The binder covers a mixed surface on a Toprim domain-containing protein from Desulfurobacterium: a nonpolar patch formed by helices, bordered by acidic side chains and several lysines, and extending into the neighbouring loops. The structures and outcomes here are all computed, so a model's assessment of the interface settles each comparison, with no experiment behind it.

The target sequence is: MEREKQRKLKLWLMELKNFINRTENTIIVVEGKRDKIALKKFGIDRVYPLKGKGFHDFAQILSDEIKPQSIILITDFDPEGEIIFQKLQKIFSRYNLPIDTSFREELRKTGIKFVEEIPKRIFK

The binder is a nanobody, which starts as: QVQLVESGGGLVQAGGSLRLSCAASGYTVSTYSHGWYRQAPGKERELVAGILRRYGVTYYADSVKGRFTISRDNAKNTVYLQMNSLKPEDTAVYYCAAWDKSRLGYEYWGQGTQVTVSS

Folding the sequences together gives this model.
């Protein structure tokens, strides 16, 4: 792990936290509970894990109950995470849910493969 | 020990069909998500189909969508790739992979099976 990639990851966390704090109706969607816990360690709230829910059912809850102005979609960069990302984009689009993919694309540049490993990469 | 063995490749005319099999041993196929990759000479290996252990989700690359179907038979502990309407550009070595999320996305791979589609 290079020092430059760690600096990019710290910047990414700061930018994500600032964005969430500036917006009240933005949520973050992640794959699982461990990803939510990882982001919580940096004071990043409003994180909703999939937890094995059907993607249609999850989109329905977001559309009917939460009604977010923006959804930051962050899944892991392993093959499973990439498939989940593609499918969620398609399904969320069908529900007219407002997807933000820019934070995930910037996270990729830091060399992180799994969201849950962010604390270990920062606190090393 | 986890092992994946591909079979069912061969030579086929354009427009034909093949079914690839990925026989798994050392684990139950329902435990992991699986993918079929292919690699043509001089090209990067690409994921062409995936089947997740959860969500009831399958994935297909745009180049094979509508022609290829991934499936899983738990009784035979086998993952399949049904390839219909084959084209010369489908010529590649096809690899089966299993994705172990609990080991930080560790990937298990078969040796590959050659598919050659003649015009």
């Amino acid at each position: 792990m290079e020092r430059e990639k760690q600096r990019k990851l710290k910047l990414w966390l700061m930018e994500l936290k600032n964005f969430i704090n500036r917006t009240e109706n933005t949520i973050i969607v992640v794959e699982g509970k461990r990803d939510k816990i990882a982001l919580k360690k940096f004071g990043i709230d409003r994180v909703y894990p999939l937890k094995g829910k059907g993607f249609h059912d999850f989109a329905q809850i977001l559309s009917d109950e939460i009604k977010p102005q923006s959804i930051i979609l962050i899944t892991d960069f392993d093959p499973e995470g990439e498939i989940i990302f593609q499918k969620l984009q398609k399904i969320f689009s069908r529900y007219n849910l407002p997807i933000d993919t820019s934070f995930r694309e910037e996270l990729r540049k830091t060399g992180i493969k799994f969201v849950e490993e962010i604390p270990k990469r920062i606190f090393k | 020990q986890v092992q994946l063995v591909e079979s069912g490749g061969g030579l086929v005319q354009a427009g034909g069909s093949l079914r690839l099999s990925c026989a798994a041993s050392g684990y139950t196929v329902s435990t992991y998500s699986h993918g079929w990759y292919r690699q043509a000479p001089g090209k990067e290996r690409e994921l062409v189909a995936g089947i997740l252990r959860r969500y009831g989700v399958t994935y297909y690359a745009d180049s094979v969508k509508g022609r290829f179907t991934i499936s899983r038979d738990n009784a035979k502990n086998t993952v399949y790739l049904q390839m219909n309407s084959l084209k010369p550009e489908d010529t590649a070595v096809y690899y089966c992979a299993a994705w172990d999320k609990s080991r930080l996305g560790y990937e298990y791979w078969g040796q590959g099976t050659q598919v050659t589609v003649s015009s």

Numbering runs sequentially along each chain and follows no antibody scheme. At the start, the binder's CDR2 lies across target Phe55, Ile83 and Ile84. From CDR3, Trp99 rests on target Pro79 and Ile83, Lys101 pairs with target Glu31, Asp76 and Asp78, and Leu104 meets target Phe114.

The first mutant, T58I with Y59L in CDR2, is a predicted gain. Position 58 keeps its backbone hydrogen bond to target Lys87. Tyr59 touches only target Ile83, whereas Leu59 also lies against Gln86, Lys87 and Lys90, whose aliphatic stems plausibly suit a leucine. Target Lys90 loses an unfavourable neighbour in binder Lys65, gaining a salt bridge to Asp62 and a hydrogen bond to the backbone of Tyr60. Binder Trp99 also acquires a hydrogen bond to target Glu80. The credit cannot be divided, and both changes are carried forward.

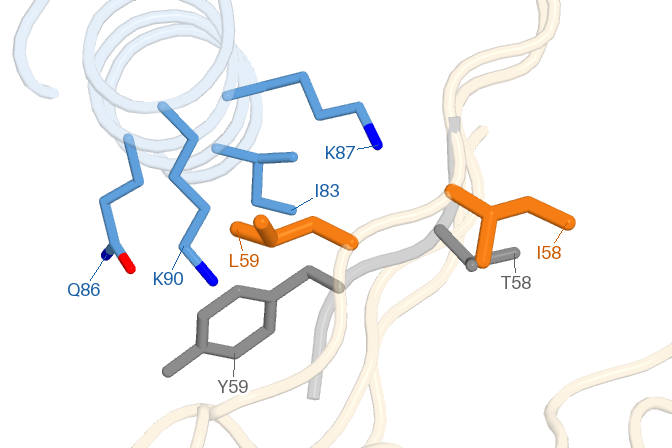
T58I and Y59L beside target Ile83, Gln86, Lys87 and Lys90, with old side chains gray, new ones orange and target residues blue. Dashes in these pictures mark polar contacts in a single prediction; some don't hold up in repeat predictions, and the text doesn't count them.

L104I, in CDR3, is expected to hurt. In the best design so far, Leu104 touches target Phe114 and Glu116, while isoleucine reaches only Phe114. Branching closer to the backbone probably costs it some reach, and leucine stays.

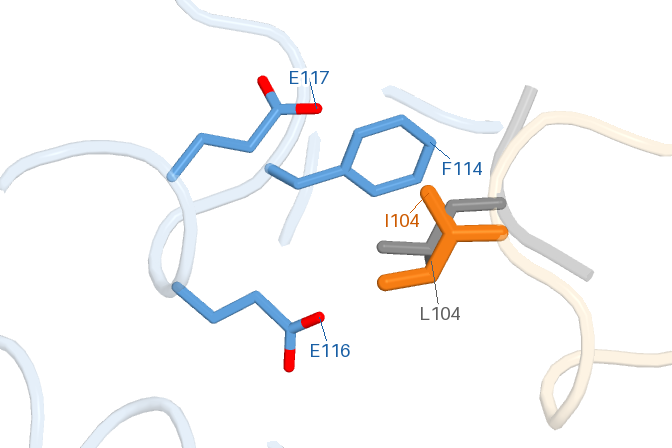
L104I with target Phe114, Glu116 and Glu117.

With I58R and L59I together, the nanobody is much less likely to bind, by the model. Ile58 and Leu59 normally hold the target helix running from Ile83 to Lys90, but this mutant cannot be placed reliably, so there are no new contacts to read. An arginine near the target's lysines could be at fault, as could the altered branching at 59.

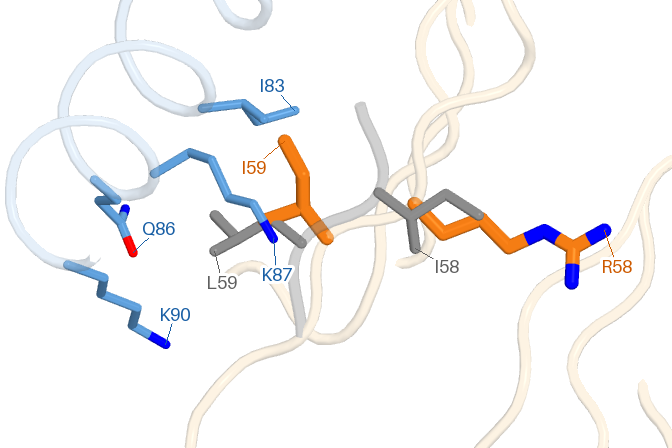
I58R and L59I laid onto the earlier design's pose, near target Ile83, Gln86, Lys87 and Lys90.

The CDR2 change L52K is predicted to be severely damaging. Leu52 sits against target Glu80, Ile83 and Ile84, and with lysine there the model finds no convincing arrangement of the complex. Although Glu80 offers an opposite charge, the likely cost of burying an amino group beside the isoleucines seems to outweigh it.

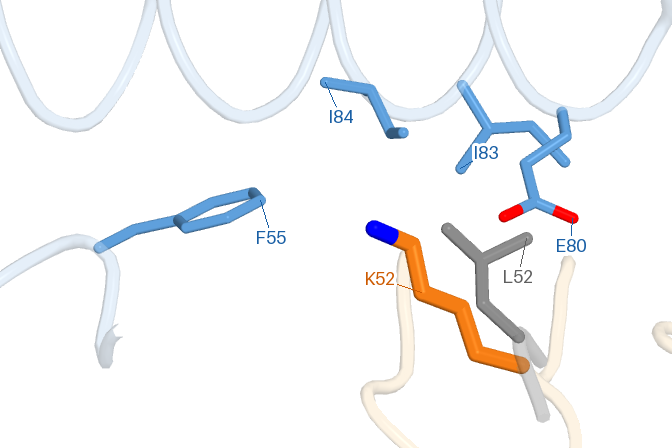
L52K superimposed on the earlier design's pose, with target Phe55, Glu80, Ile83 and Ile84.

L104K is expected to enhance affinity. Lysine preserves the leucine's packing against target Phe114 and Glu116 and adds salt bridges to Asp76 and Glu116. It appears to suit both features of this spot, offering a hydrocarbon stem to the ring and a positive tip to the acids. Lys104 joins the best design so far.

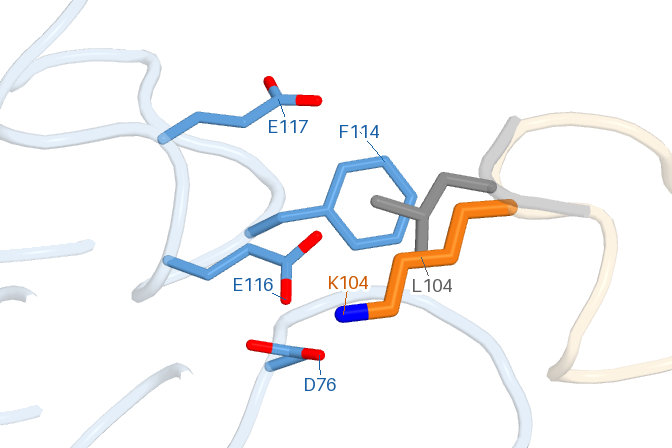
L104K among target Asp76, Phe114, Glu116 and Glu117.

Exchanging aromatics in both loops, Y55W with W99Y, brings a large predicted loss. Trp55 keeps the tyrosine's contacts with target Gly52, Phe55 and Ile84, adding Leu50 and a hydrogen bond to the Lys51 backbone. Tyr99, however, holds only target Pro79, giving up Ile83 and Glu80. Around target Glu80, binder Ser33 and Lys101 gain contacts as Leu52 loses its own, and binder Lys104 loses its salt bridges. The thinner packing at 99 is suspect, though neither change is isolated.

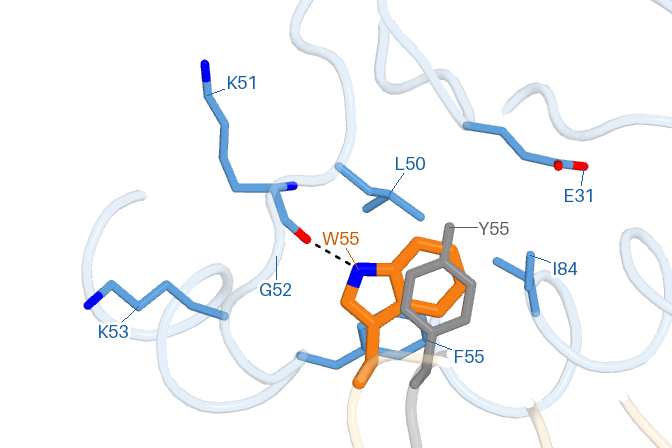
Y55W with target Leu50, Lys51, Gly52, Phe55 and Ile84.

Y55F with Y106K is predicted to be advantageous. Without its hydroxyl, the binder's ring at 55 still meets target Gly52, Phe55 and Ile84 and now also Leu50 and Lys51, which suggests a closer fit to this patch. Position 106 in CDR3 makes no persistent target contact as either residue, although an indirect contribution remains possible. Binder Lys104 loses its bridge to target Asp76. Both changes are kept.

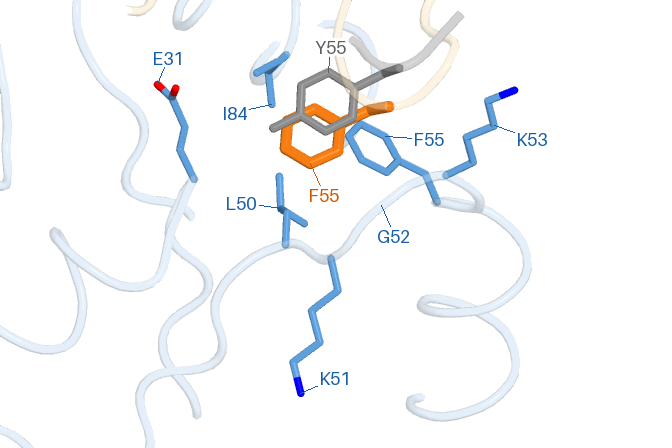
Y55F against target Leu50, Lys51, Gly52, Phe55 and Ile84.

The CDR2 pair R54I and F55L is expected to reduce affinity. Arg54 forms salt bridges with target Glu31 and Glu80, whereas Ile54 only grazes Gly52 and Glu80. Leu55 leaves the patch that the ring occupies and touches target Lys53 instead. Charge pairing and nonpolar packing are lost together here, and either could matter.

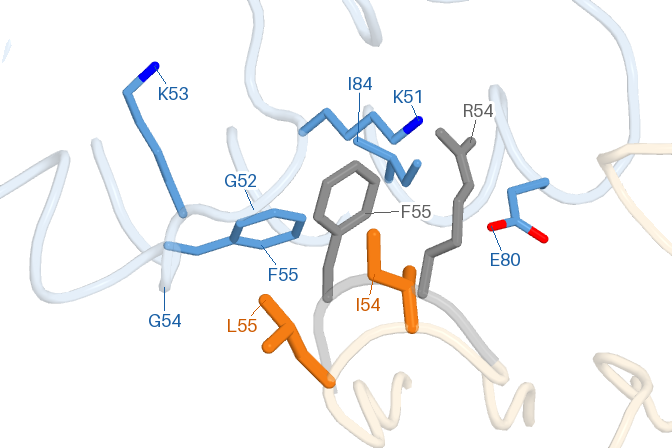
R54I and F55L near target Gly52, Lys53, Phe55, Glu80 and Ile84.

K104R is predicted to be tolerated, with no clear gain or loss. Like lysine, arginine lies on target Phe114 and pairs with Glu116, and it also bridges to Glu117, while binder Phe55 slips off target Gly52. A long, positive side chain of either kind seems to serve. The best design so far retains lysine.

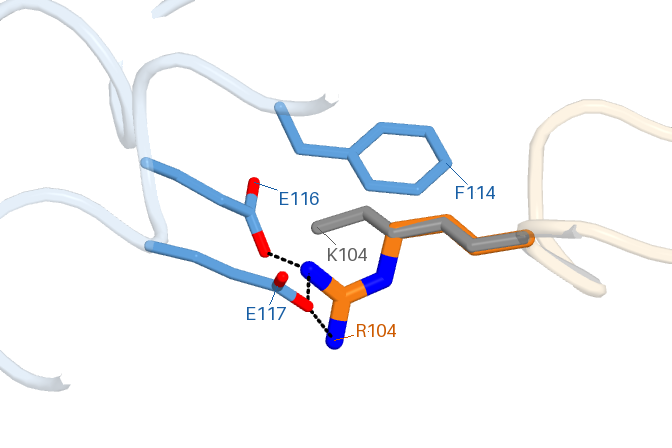
K104R beside target Phe114, Glu116 and Glu117.

Combining G56R and W99D is expected to hurt badly. Position 56 in CDR2 has no stable contact before or after. Asp99 still touches target Pro79 and Glu80 and hydrogen bonds to the latter's backbone, but it abandons Ile83 and puts a negative charge beside Asp78 and Glu80. Binder Arg54 loses its bridge to Glu80, and binder Phe55 loses target Leu50 and Ile84. New packing by binder Ser33, Leu47 and Ala97 does not compensate. Repulsion is a plausible cause, though the arginine may contribute.

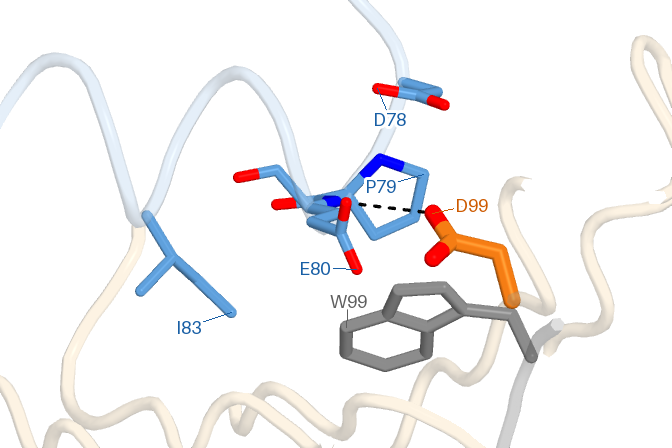
W99D with target Asp78, Pro79, Glu80 and Ile83.

L59V with K104R gives a predicted loss. Arg104 again lies on target Phe114 and bridges to Glu116 and Glu117, while Val59 keeps only target Ile83. Since K104R alone is about neutral, valine is the probable cause, apparently being too short to reach Gln86, Lys87 and Lys90.

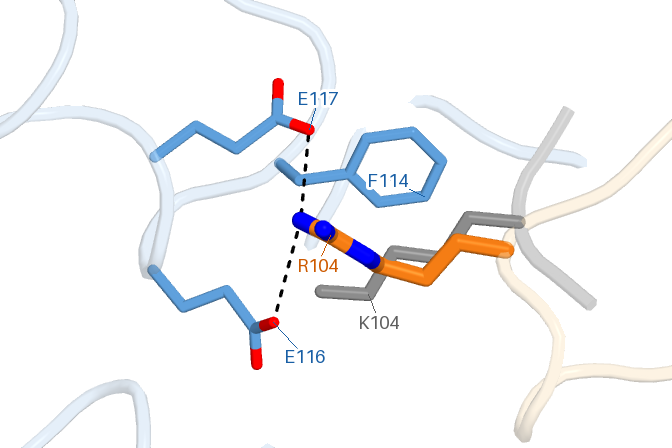
K104R with target Phe114, Glu116 and Glu117.

By the model, a mutant carrying L59Y and W99L is far less likely to bind. It has no trustworthy placement on the target. The changes restore the starting tyrosine at 59 and remove the indole that covers target Pro79, Glu80 and Ile83, so they may loosen CDR2 and CDR3 at once.

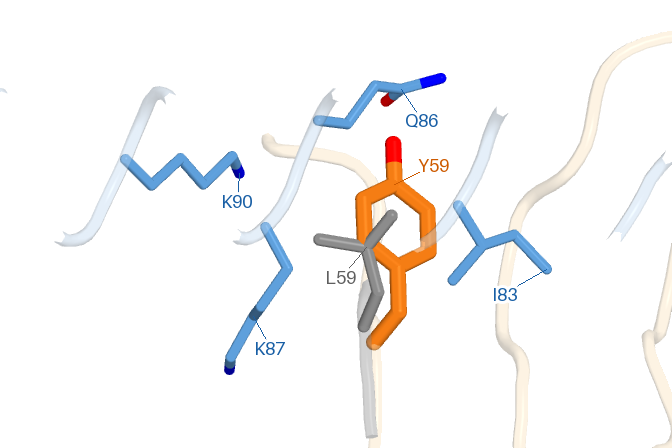
L59Y laid onto the earlier design's pose, beside target Ile83, Gln86, Lys87 and Lys90.

Swapping two CDR2 side chains, F55L with L59F, produces a large predicted loss. Leu55 holds only target Phe55, letting go of Leu50, Lys51, Gly52 and Ile84. Phe59 meets the same target residues as the leucine it replaces: Ile83, Gln86, Lys87 and Lys90. The visible damage is at 55, and any cost of the bulkier ring at 59 does not show in the contacts.

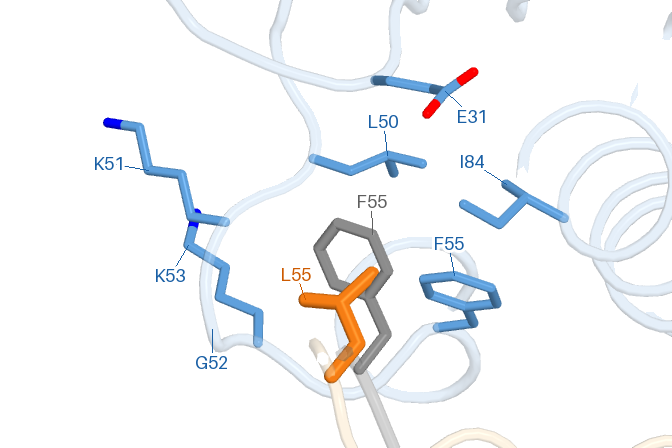
F55L with target Leu50, Lys51, Gly52, Phe55 and Ile84.

L59T together with G105Q is predicted to be damaging. Threonine, like the similarly shaped valine, retains only target Ile83 from the leucine's contacts. In CDR3, Gly105 brushes target Lys113 and Phe114, while glutamine finds no lasting partner. The result fits a need for reach at 59, but losing the glycine could also count.

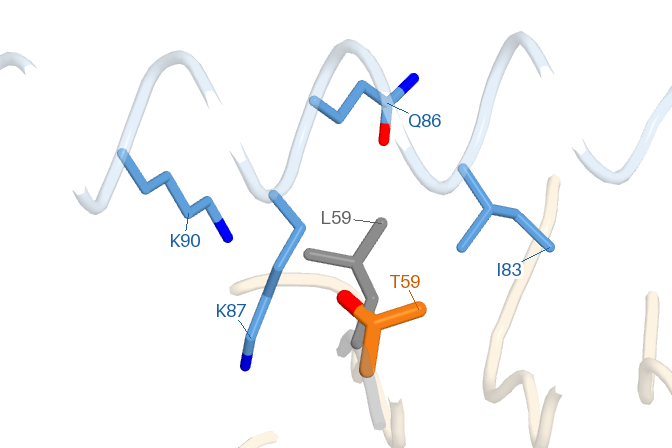
L59T with target Ile83, Gln86, Lys87 and Lys90.

W99T on its own is expected to reduce affinity sharply. The model no longer settles on a bound arrangement, and here a single change is responsible. Threonine presumably cannot span target Pro79 and Ile83 while hydrogen bonding to Glu80, as the broad indole does.

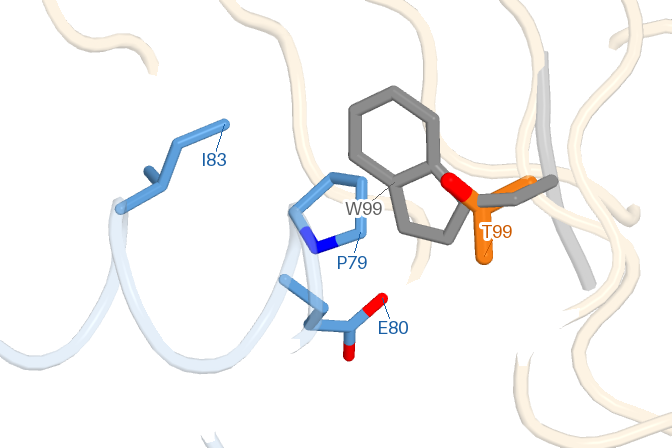
W99T laid onto the earlier design's pose, with target Pro79, Glu80 and Ile83.

Replacing a glycine in each loop, G50V with G105Y, leaves the nanobody much less likely to bind, by the model. Val50 presses on target Ile83, which the glycine only skims. Tyr105 trades light contact with target Lys113 and Phe114 for packing against Asp78 and Pro79 and a hydrogen bond to the Glu80 backbone. Binder Lys101 picks up target Phe114, but binder Leu47 loses target Ile83, and binder Leu59 loses target Lys87 and Lys90. The added bulk may shift the nanobody off that helix, and either change could be responsible.

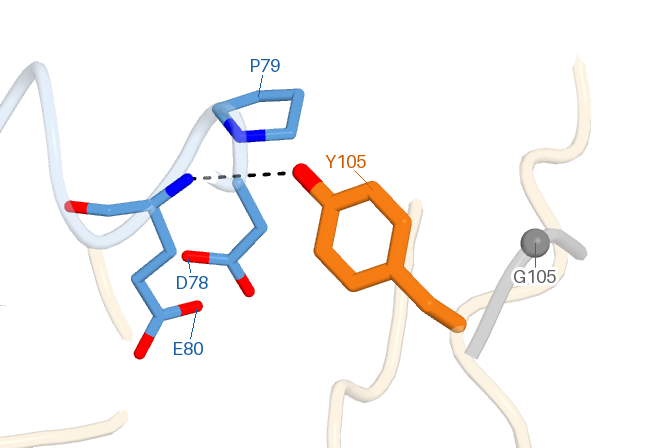
G105Y beside target Asp78, Pro79 and Glu80, with the old binder laid onto the new pose.

F55L by itself is expected to hurt. Leucine again keeps only target Phe55 from the ring's contacts, and neighbouring binder Arg54 loses its salt bridge to target Glu80. The smaller side chain apparently cannot cover this patch. The predicted loss is milder than with L59F added, which suggests that phenylalanine at 59 carries a cost of its own.

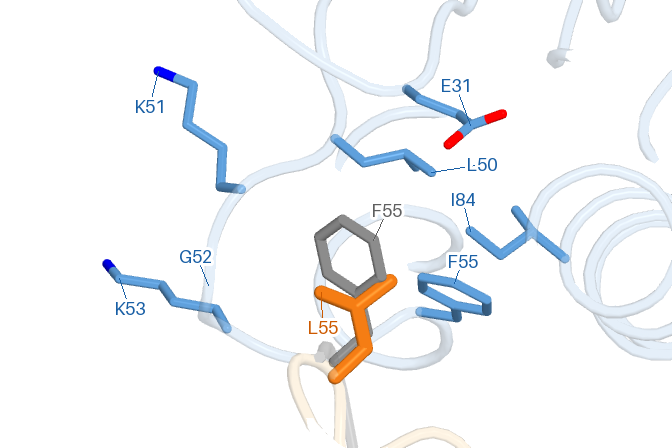
F55L near target Leu50, Lys51, Gly52, Phe55 and Ile84.

The best design overall carries T58I, Y59L, L104K, Y55F and Y106K. Its interface is confidently predicted, and by the model it is far more likely to bind than the start.

Its sequence is: QVQLVESGGGLVQAGGSLRLSCAASGYTVSTYSHGWYRQAPGKERELVAGILRRFGVILYADSVKGRFTISRDNAKNTVYLQMNSLKPEDTAVYYCAAWDKSRKGKEYWGQGTQVTVSS

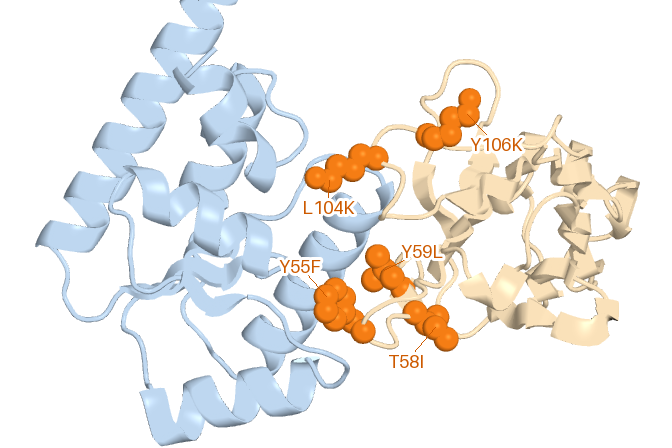
The whole final complex, with the target pale blue, the binder pale orange and the side chains that differ from the start as orange spheres.

Against this target, the predictions favor a nonpolar centre with complementary charges around it. Binder Trp99 covers target Pro79 and Ile83 and hydrogen bonds to Glu80, and every mutant lacking it fares far worse. Leucine at binder 52 suits target Ile83 and Ile84, phenylalanine at 55 fills the patch around target Leu50 and Phe55, and leucine at 59 follows the target helix from Ile83 to Lys90. At the rim, lysine or arginine at binder 104 lies on target Phe114 and pairs with Glu116. Binder Arg54 and Lys101 meet the target's other acids, and binder Asp62 meets target Lys90, although none of these is tested alone. The predictions argue against lysine at 52, leucine at 55 and anything smaller than tryptophan at 99. Less certainly, since the evidence comes from paired changes, they also disfavor aromatic or beta-branched residues at 59 and added bulk at glycines 50 and 105.